A nanobody against the septal ring lytic transglycosylase RlpA family protein from Aquirufa

The surface covered by this nanobody was a patch of the Aquirufa RlpA family protein where a strand, a loop phenylalanine and one face of a helix came together. Its middle was largely hydrophobic, with charged and polar side chains around the rim.

The target sequence was: MRILFFLFFSFSVCAQVQKGQASFYSNRLKGHRTSSGEKYNPAKFTAAHRKLPFNTWVEVYMPKTKKTTFVRIIDRGPHSRKRIIDVSRAAAKDLGLIPYGFSMVHIKPVTEKSRIDSLNAMESAEIYEFEPKSATSDSLSRNPQ

The starting nanobody was: QVQLQESGGGLVQAGGSLRLSCTTSGFTSNFYGMSWFRQAPGEEREFVGAIYAGNGVTDYADSVKGRFTISRDNAKNTFYLQMNSLKTEDTAVYYCARSLGVFPRTNAAVWGQGTQVTVSS

Here is the predicted structure of the unmutated complex.
């Protein structure tokens, strides 16, 4: 009975939920290439994790703020064993993490395909909306369109 | 002082359509998106769908995908749930919710009072 409880409990906890400290990327890293080859964009919802496959979506819950965000793994780290994840600035802002610098989080990979598809659609639409429709001023764009 | 007000609930025959509205009033300094949930008697509140702030991307529960559509009217601070091909299983109290985070499916925090939808056979 004890061995059976240990096996079930250990697999469930190790496979689904990790608890540990989170922090966020320095502003100095904007545009630097991450371990996946993708450049760090602080406006995207991305993160570093030591082991999770690249492009895994991860649910991040911060108990102190009771907020949940989602991040896509694009990088390796953090190198300090005190932390389990470093999130992008956009994700840190959404969590309310920025004023604390670091805080405890619970993380869990997103595995349901329909939820992954929705997260990918959100990210693609944000990228599209940030493409170079930089605010064209009406006063500067008097040419016929 | 921020309030959400649902309207448009009622009795409708199976196969019919209904449009719910969710209008916000008061100060809305931290708008991130909106979601719809429903609750049948004796059941837990169930996610129906959500719309992201800004880009308007939508997310739906599998049980309503293709039948329900969420939209918004920015000028009126109003969100809609268009319900088509209604089934008796869609009978529930429908709640709109305002998200306090970027991901409205998991951050629903400010709730309306609900509106009853009853689908008769």

Numbering runs sequentially along each chain and follows no antibody scheme. All structures and outcomes here were computed, and none was confirmed by experiment.

At the start, F103 in the binder's CDR3 lay among target F45, T69, F70, L119 and M122, while binder T106 and N107 met the strand around target T68. CDR2 covered the helix from target S118 to A125. Each mutant was made from the best design so far, the working design, and compared with it.

The first mutant, G54R/N55K/V102Y, scored above the starting nanobody. In CDR2, where the glycine had no steady partner, R54 lay against target M122, A125 and I127 and hydrogen bonded to the A125 backbone. Binder position 55 traded target A125 for Y128 and a main-chain bond with E126. In CDR3, Y102 kept the valine's contacts with target F45 and D94. The pose shifted, and no single edit could be credited. All three were carried forward.

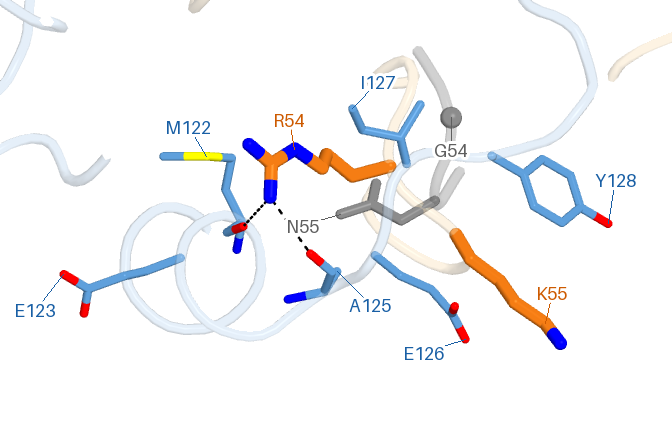
N55K and G54R near target M122, A125, E126 and Y128, with the old binder laid onto the new pose, old side chains gray, new ones orange and target residues blue. Each close-up shows one of several predicted models, with close polar atoms joined by dashes; some don't hold up in repeat predictions, and the text doesn't count them.

F31Y/G101D/F103Y ranked far lower, with no reliable placement on the target. In the working design, CDR1's F31 had touched target F130, binder G101 had grazed target D94, and binder F103 had filled the hydrophobic center. An aspartate beside target D94 might have been repelled, and a hydroxyl might have suited that center poorly, but these effects could not be separated.

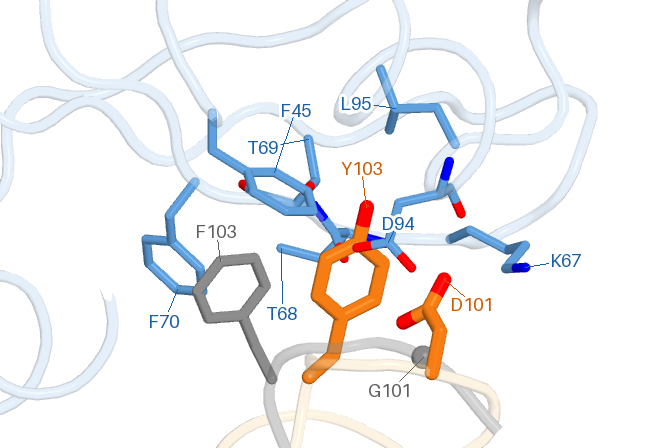
F103Y and G101D laid onto the earlier pose, near target F45, K67, F70 and D94.

With R54G/L100D, computed binding went up. Restoring the glycine gave up the arginine's contacts, and the shifted binder also lost packing against target Y128, A121 and T68. In CDR3, L100 had only brushed target K67, whereas D100 rested against it and made a backbone hydrogen bond. A carboxylate plausibly suited that lysine, although removing the arginine may also have helped. This became the working design, carrying K55, D100 and Y102.

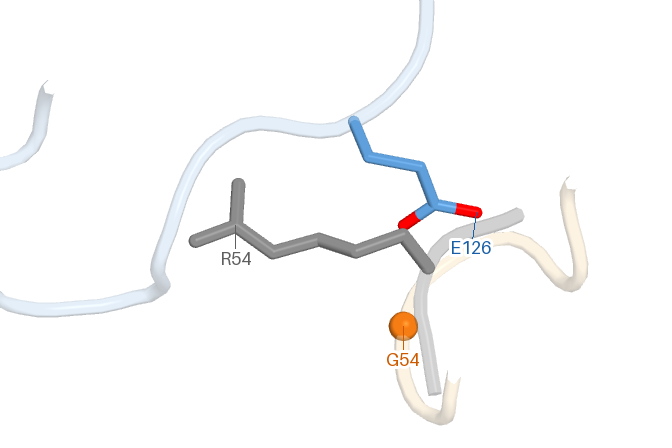
R54G near target E126, with the old binder laid onto the new pose.

G54W, in CDR2, was computed to be unfavorable. The tryptophan reached target F45, M122, A125 and I127, where glycine had made no lasting contact. But the binder moved, and despite new contacts at K55 and T58, its Y52 and Y102 left target M122 and its D59 lost the hydrogen bond to target S118. The large ring seemed to gain its packing at the expense of more useful interactions.

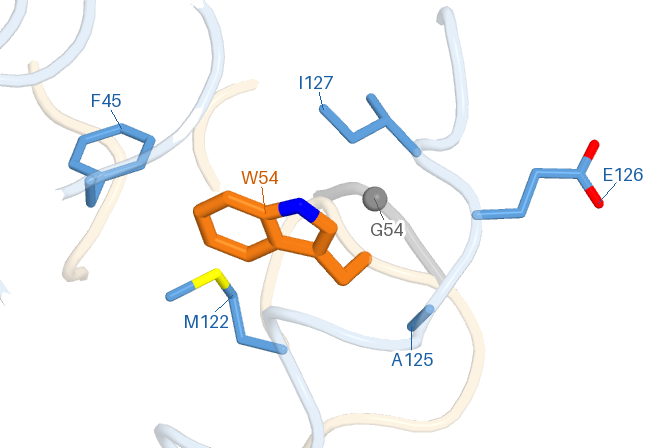
G54W among target F45, M122, A125 and I127, with the old binder laid onto the new pose.

F103Y on its own scored far below the working design. The tyrosine kept the phenylalanine's neighbors and added a hydrogen bond to the backbone of target F70, while binder Y102 reached target E126 in a shifted pose. The contacts alone did not explain the loss. Possibly the new bond failed to repay the cost of stripping water from a hydroxyl and fitting it into a hydrophobic site.

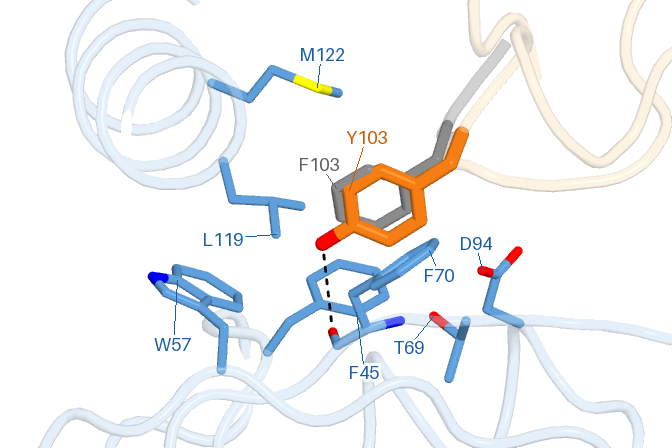
F103Y among target F45, T69, F70, L119 and M122.

F103L was predicted to be very damaging, and the complex could not be modelled with confidence. Leucine is hydrophobic too, but smaller and branched, so it probably could not span the space between target F45, F70, L119 and M122 as the flat phenyl ring had.

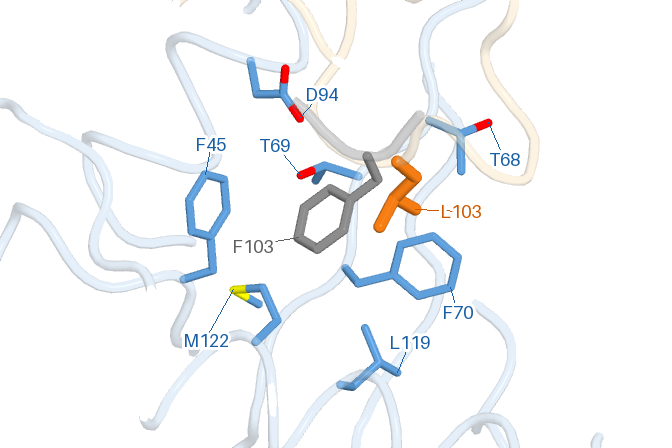
F103L laid onto the earlier pose, with target F45, F70, L119 and M122.

One residue earlier in CDR3, Y102G sent computed binding sharply down and left the pose uncertain. The tyrosine had lain against target F45 and M122, with a backbone hydrogen bond to target D94. Glycine could in principle have kept that bond, so the likelier costs were the missing side chain and a floppier loop.

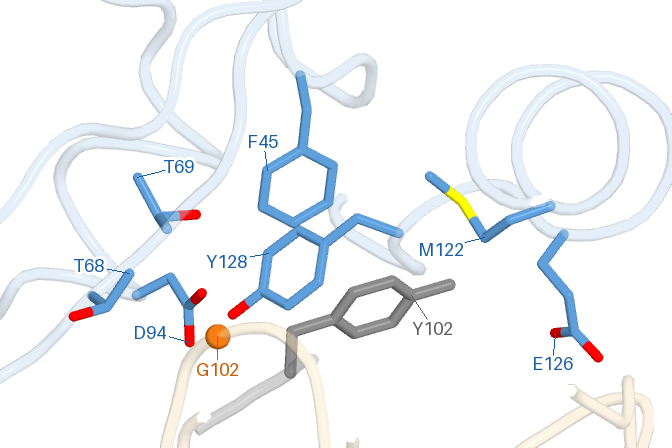
Y102G laid onto the earlier pose, near target F45, D94, M122 and E126.

The CDR2 mutant Y52F/D59S ranked much lower. F52 still touched target M122, S59 still hydrogen bonded to target S118, and binder T106 regained target T68 as the pose moved. The edits removed a hydroxyl at one position and a negative charge at the other, but the contacts offered no clear reason for so large a drop.

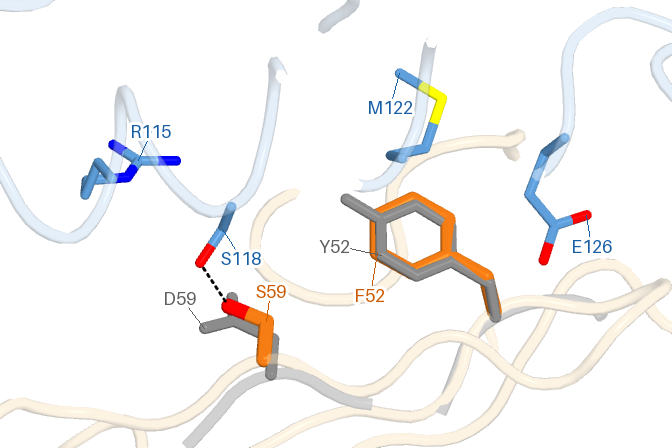
Y52F and D59S with target R115, S118, M122 and E126.

K55I/G101R/Y102I was computed to be strongly unfavorable and gave no trustworthy pose. Binder K55 had only skimmed target E126, as had binder G101 with target K67 and D94. Losing the Y102 ring from target F45 and M122 was one possible cause, and crowding an arginine into the glycine's place in CDR3 was another.

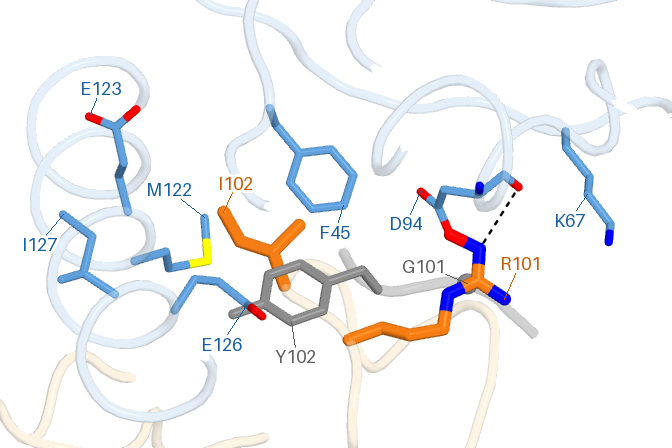
Y102I and G101R near target F45, K67, D94 and M122.

The CDR3 pair D100N/R105L scored far below the working design, with no dependable position for the binder. Asparagine removed the negative charge beside target K67. Leucine replaced an arginine that had lain against target R115 despite their shared positive charge. Any relief of that repulsion was apparently outweighed, by one edit or both.

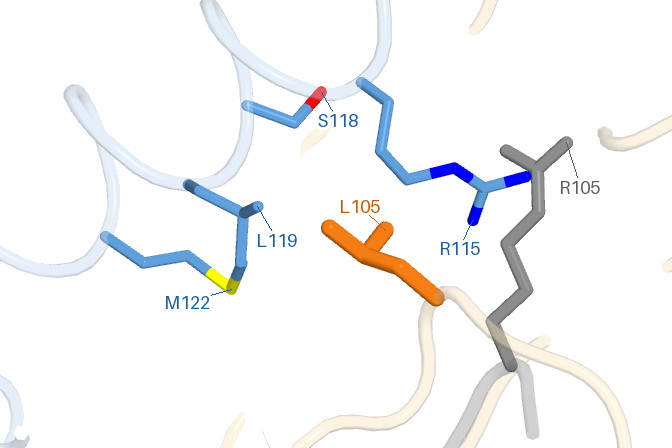
R105L near target R115, S118, L119 and M122.

For D59E/Y102L, computed binding fell steeply. The longer E59 formed a salt bridge with target R115 but no longer hydrogen bonded to target S118. L102 kept target F45 and the backbone bond to D94 while exchanging M122 for F130, and CDR2 picked up target I127. The new salt bridge apparently could not compensate for this rearrangement.

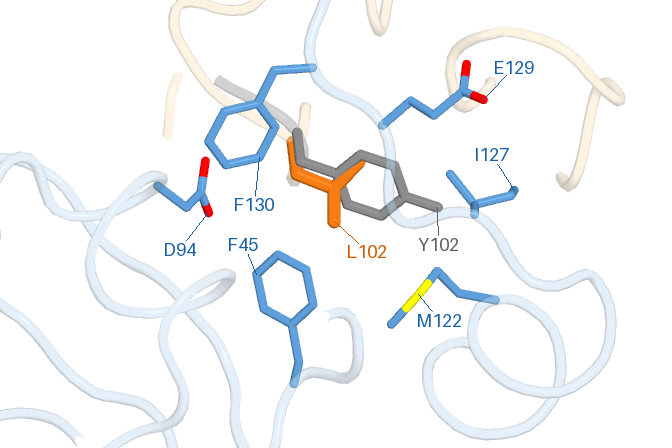
Y102L with target F45, D94, M122 and F130, the old binder laid onto the new pose.

K55H, in CDR2, was predicted to be advantageous. Where lysine had hardly reached target E126, histidine hydrogen bonded to it and settled against target M122, A125 and E126. In the adjusted pose, binder V57, D59 and T106 gained packing on target A121, S118 and T68, respectively. A compact ring with polar nitrogens seemed well suited to this boundary between hydrophobic helix and acidic loop. H55 joined D100 and Y102 in the working design.

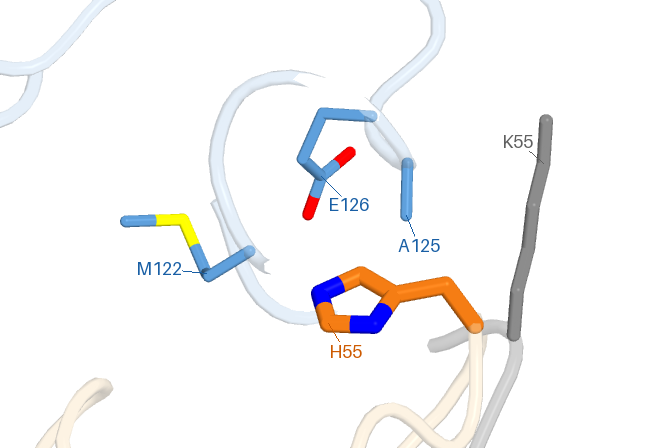
K55H beside target M122, A125 and E126.

A53W/Y102M ranked far lower. The alanine in CDR2 had lacked a steady partner, and tryptophan only grazed target I127 and F130. M102 retained target F45 and the backbone bond to D94 and reached I127, but lost the tyrosine's contact with M122 and its hydrogen bond to E126. Binder H55 also came off target M122, so poorer coverage of that methionine may have contributed.

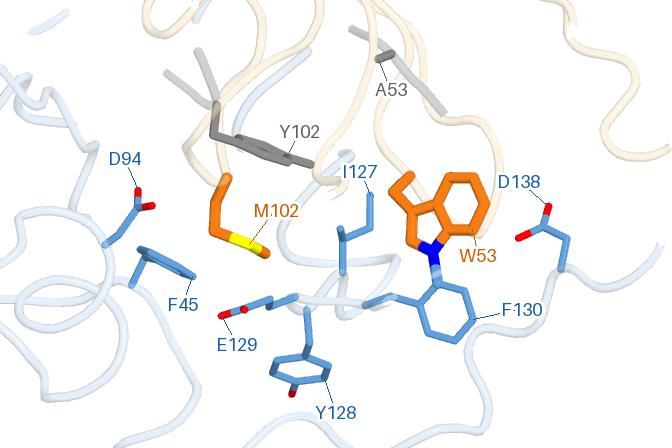
Y102M and A53W near target F45, D94, I127 and F130.

H55Y/D59H was predicted to be severely damaging, and no convincing pose emerged. Both edits replaced CDR2 residues that had made hydrogen bonds, H55 to target E126 and D59 to target S118. The larger replacements can also form such bonds, but perhaps not with the geometry needed here.

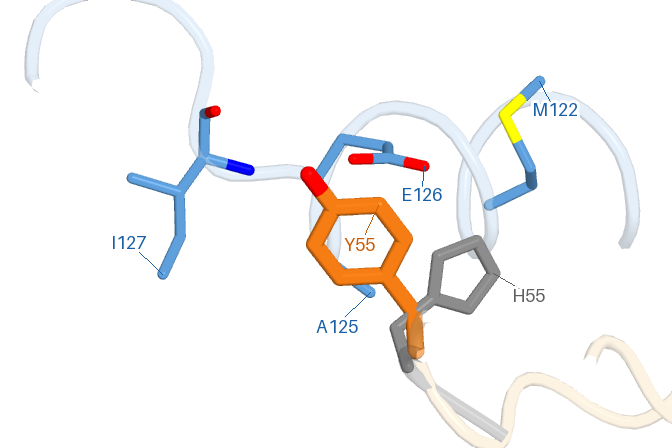
H55Y laid onto the earlier pose, near target M122, A125, E126 and I127.

In CDR3, R105E/T106W was computed to be highly unfavorable. E105 turned the like-charge pairing with target R115 into a salt bridge, and W106 added target R115 to the threonine's contacts with T68 and F70. Across the interface, however, binder H55 and V57 both lost target M122, and V57 also lost target A121. The local gains seemed to come at the cost of CDR2's fit on the helix.

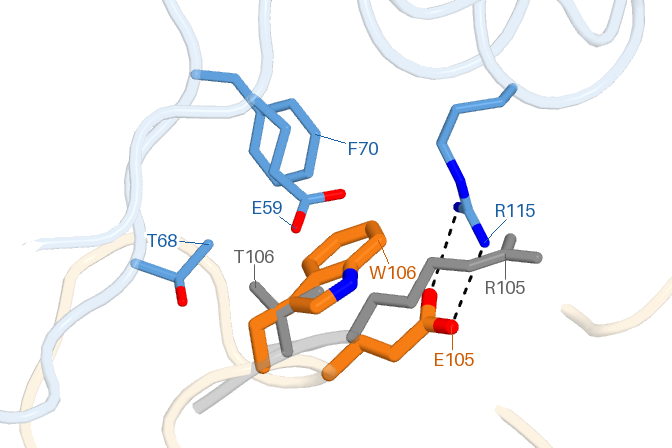
T106W and R105E with target T68, F70 and R115.

With F103G/R105L, computed binding dropped a long way and the binder could not be placed reliably. Glycine removed the ring that had sat between target F45, F70, L119 and M122. Given the single edits at binder position 103, that was probably enough, so little could be learned about leucine beside target R115.

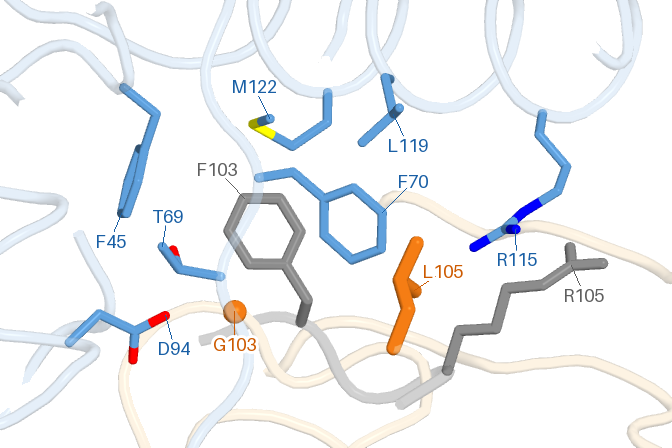
F103G and R105L laid onto the earlier pose, with target F45, F70, R115, L119 and M122.

N30R/V57T/R105Q scored far below the working design. Position 30 in CDR1 had no steady contact before or after. The more polar T57 kept target A121 but lost M122, and Q105 only brushed target F70 and R115. As the pose shifted, binder D59 and D100 gained salt bridges to target R115 and K67, but binder H55 left target M122 and the hydrogen bond to target S118 broke. Added charge pairs again seemed a poor exchange for contact with the helix.

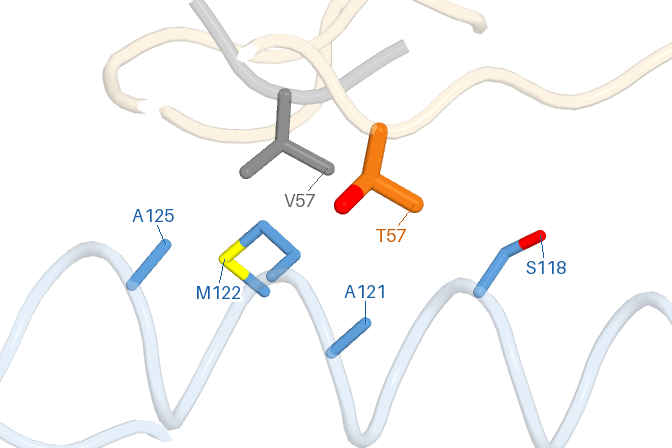
V57T against target S118, A121, M122 and A125.

T106F, in CDR3, ranked much lower. Threonine had rested on target T68 and F70, whereas phenylalanine kept F70 and exchanged T68 for R115 and L119. The binder shifted, its H55 losing target M122 and A125 and its V57 sliding from target A121 to A125. As with the mutant containing W106, bulk here appeared to unsettle CDR2.

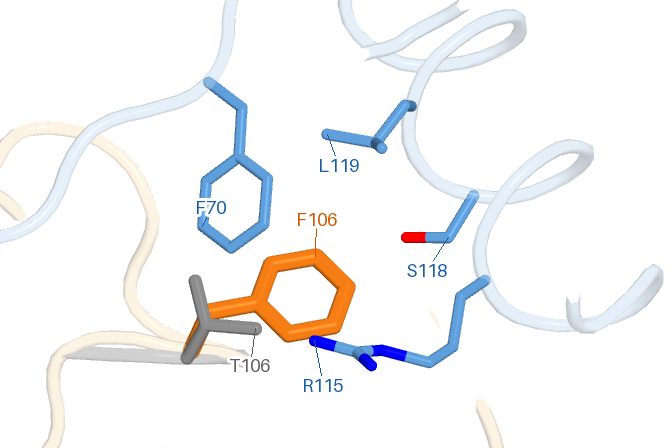
T106F near target F70, R115 and L119, with the old binder laid onto the new pose.

The best design overall carried N55H/L100D/V102Y relative to the start. It ranked far higher than the starting nanobody, and its interface was predicted with confidence.

Its sequence was: QVQLQESGGGLVQAGGSLRLSCTTSGFTSNFYGMSWFRQAPGEEREFVGAIYAGHGVTDYADSVKGRFTISRDNAKNTFYLQMNSLKTEDTAVYYCARSDGYFPRTNAAVWGQGTQVTVSS

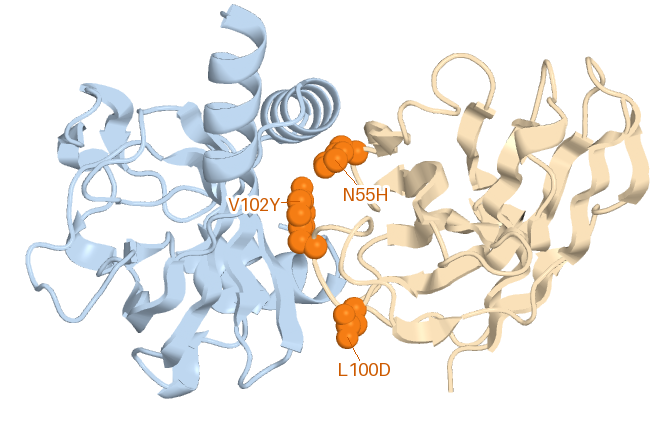
The whole final complex, with the target pale blue, the binder pale orange and side chains that differ from the start as orange spheres.

Against this target, the predictions favored a pair of aromatic residues in CDR3. Binder position 103 did best as phenylalanine, set among target F45, T69, F70, L119 and M122, and both tyrosine and leucine were very costly there. Position 102 did best as tyrosine, covering target F45 and M122 and hydrogen bonding to E126, although only its replacement by glycine was tested alone. In CDR2, the clearest preferences were histidine over lysine at 55, beside target E126, and glycine over tryptophan at 54. On the strand side, the small threonine at binder 106 was preferred to a large ring. Support for binder Y52 and V57 on target M122, D59 on target S118, D100 by target K67 and R105 by target R115 was less direct, coming only from combined edits.

The predictions argued against altering binder F103, stripping the side chain from 102, or adding large aromatics at 54 or 106. Nor did they reward new salt bridges when packing on target M122 was lost. They favored a binder whose CDR2 and CDR3 could both rest on that methionine at once.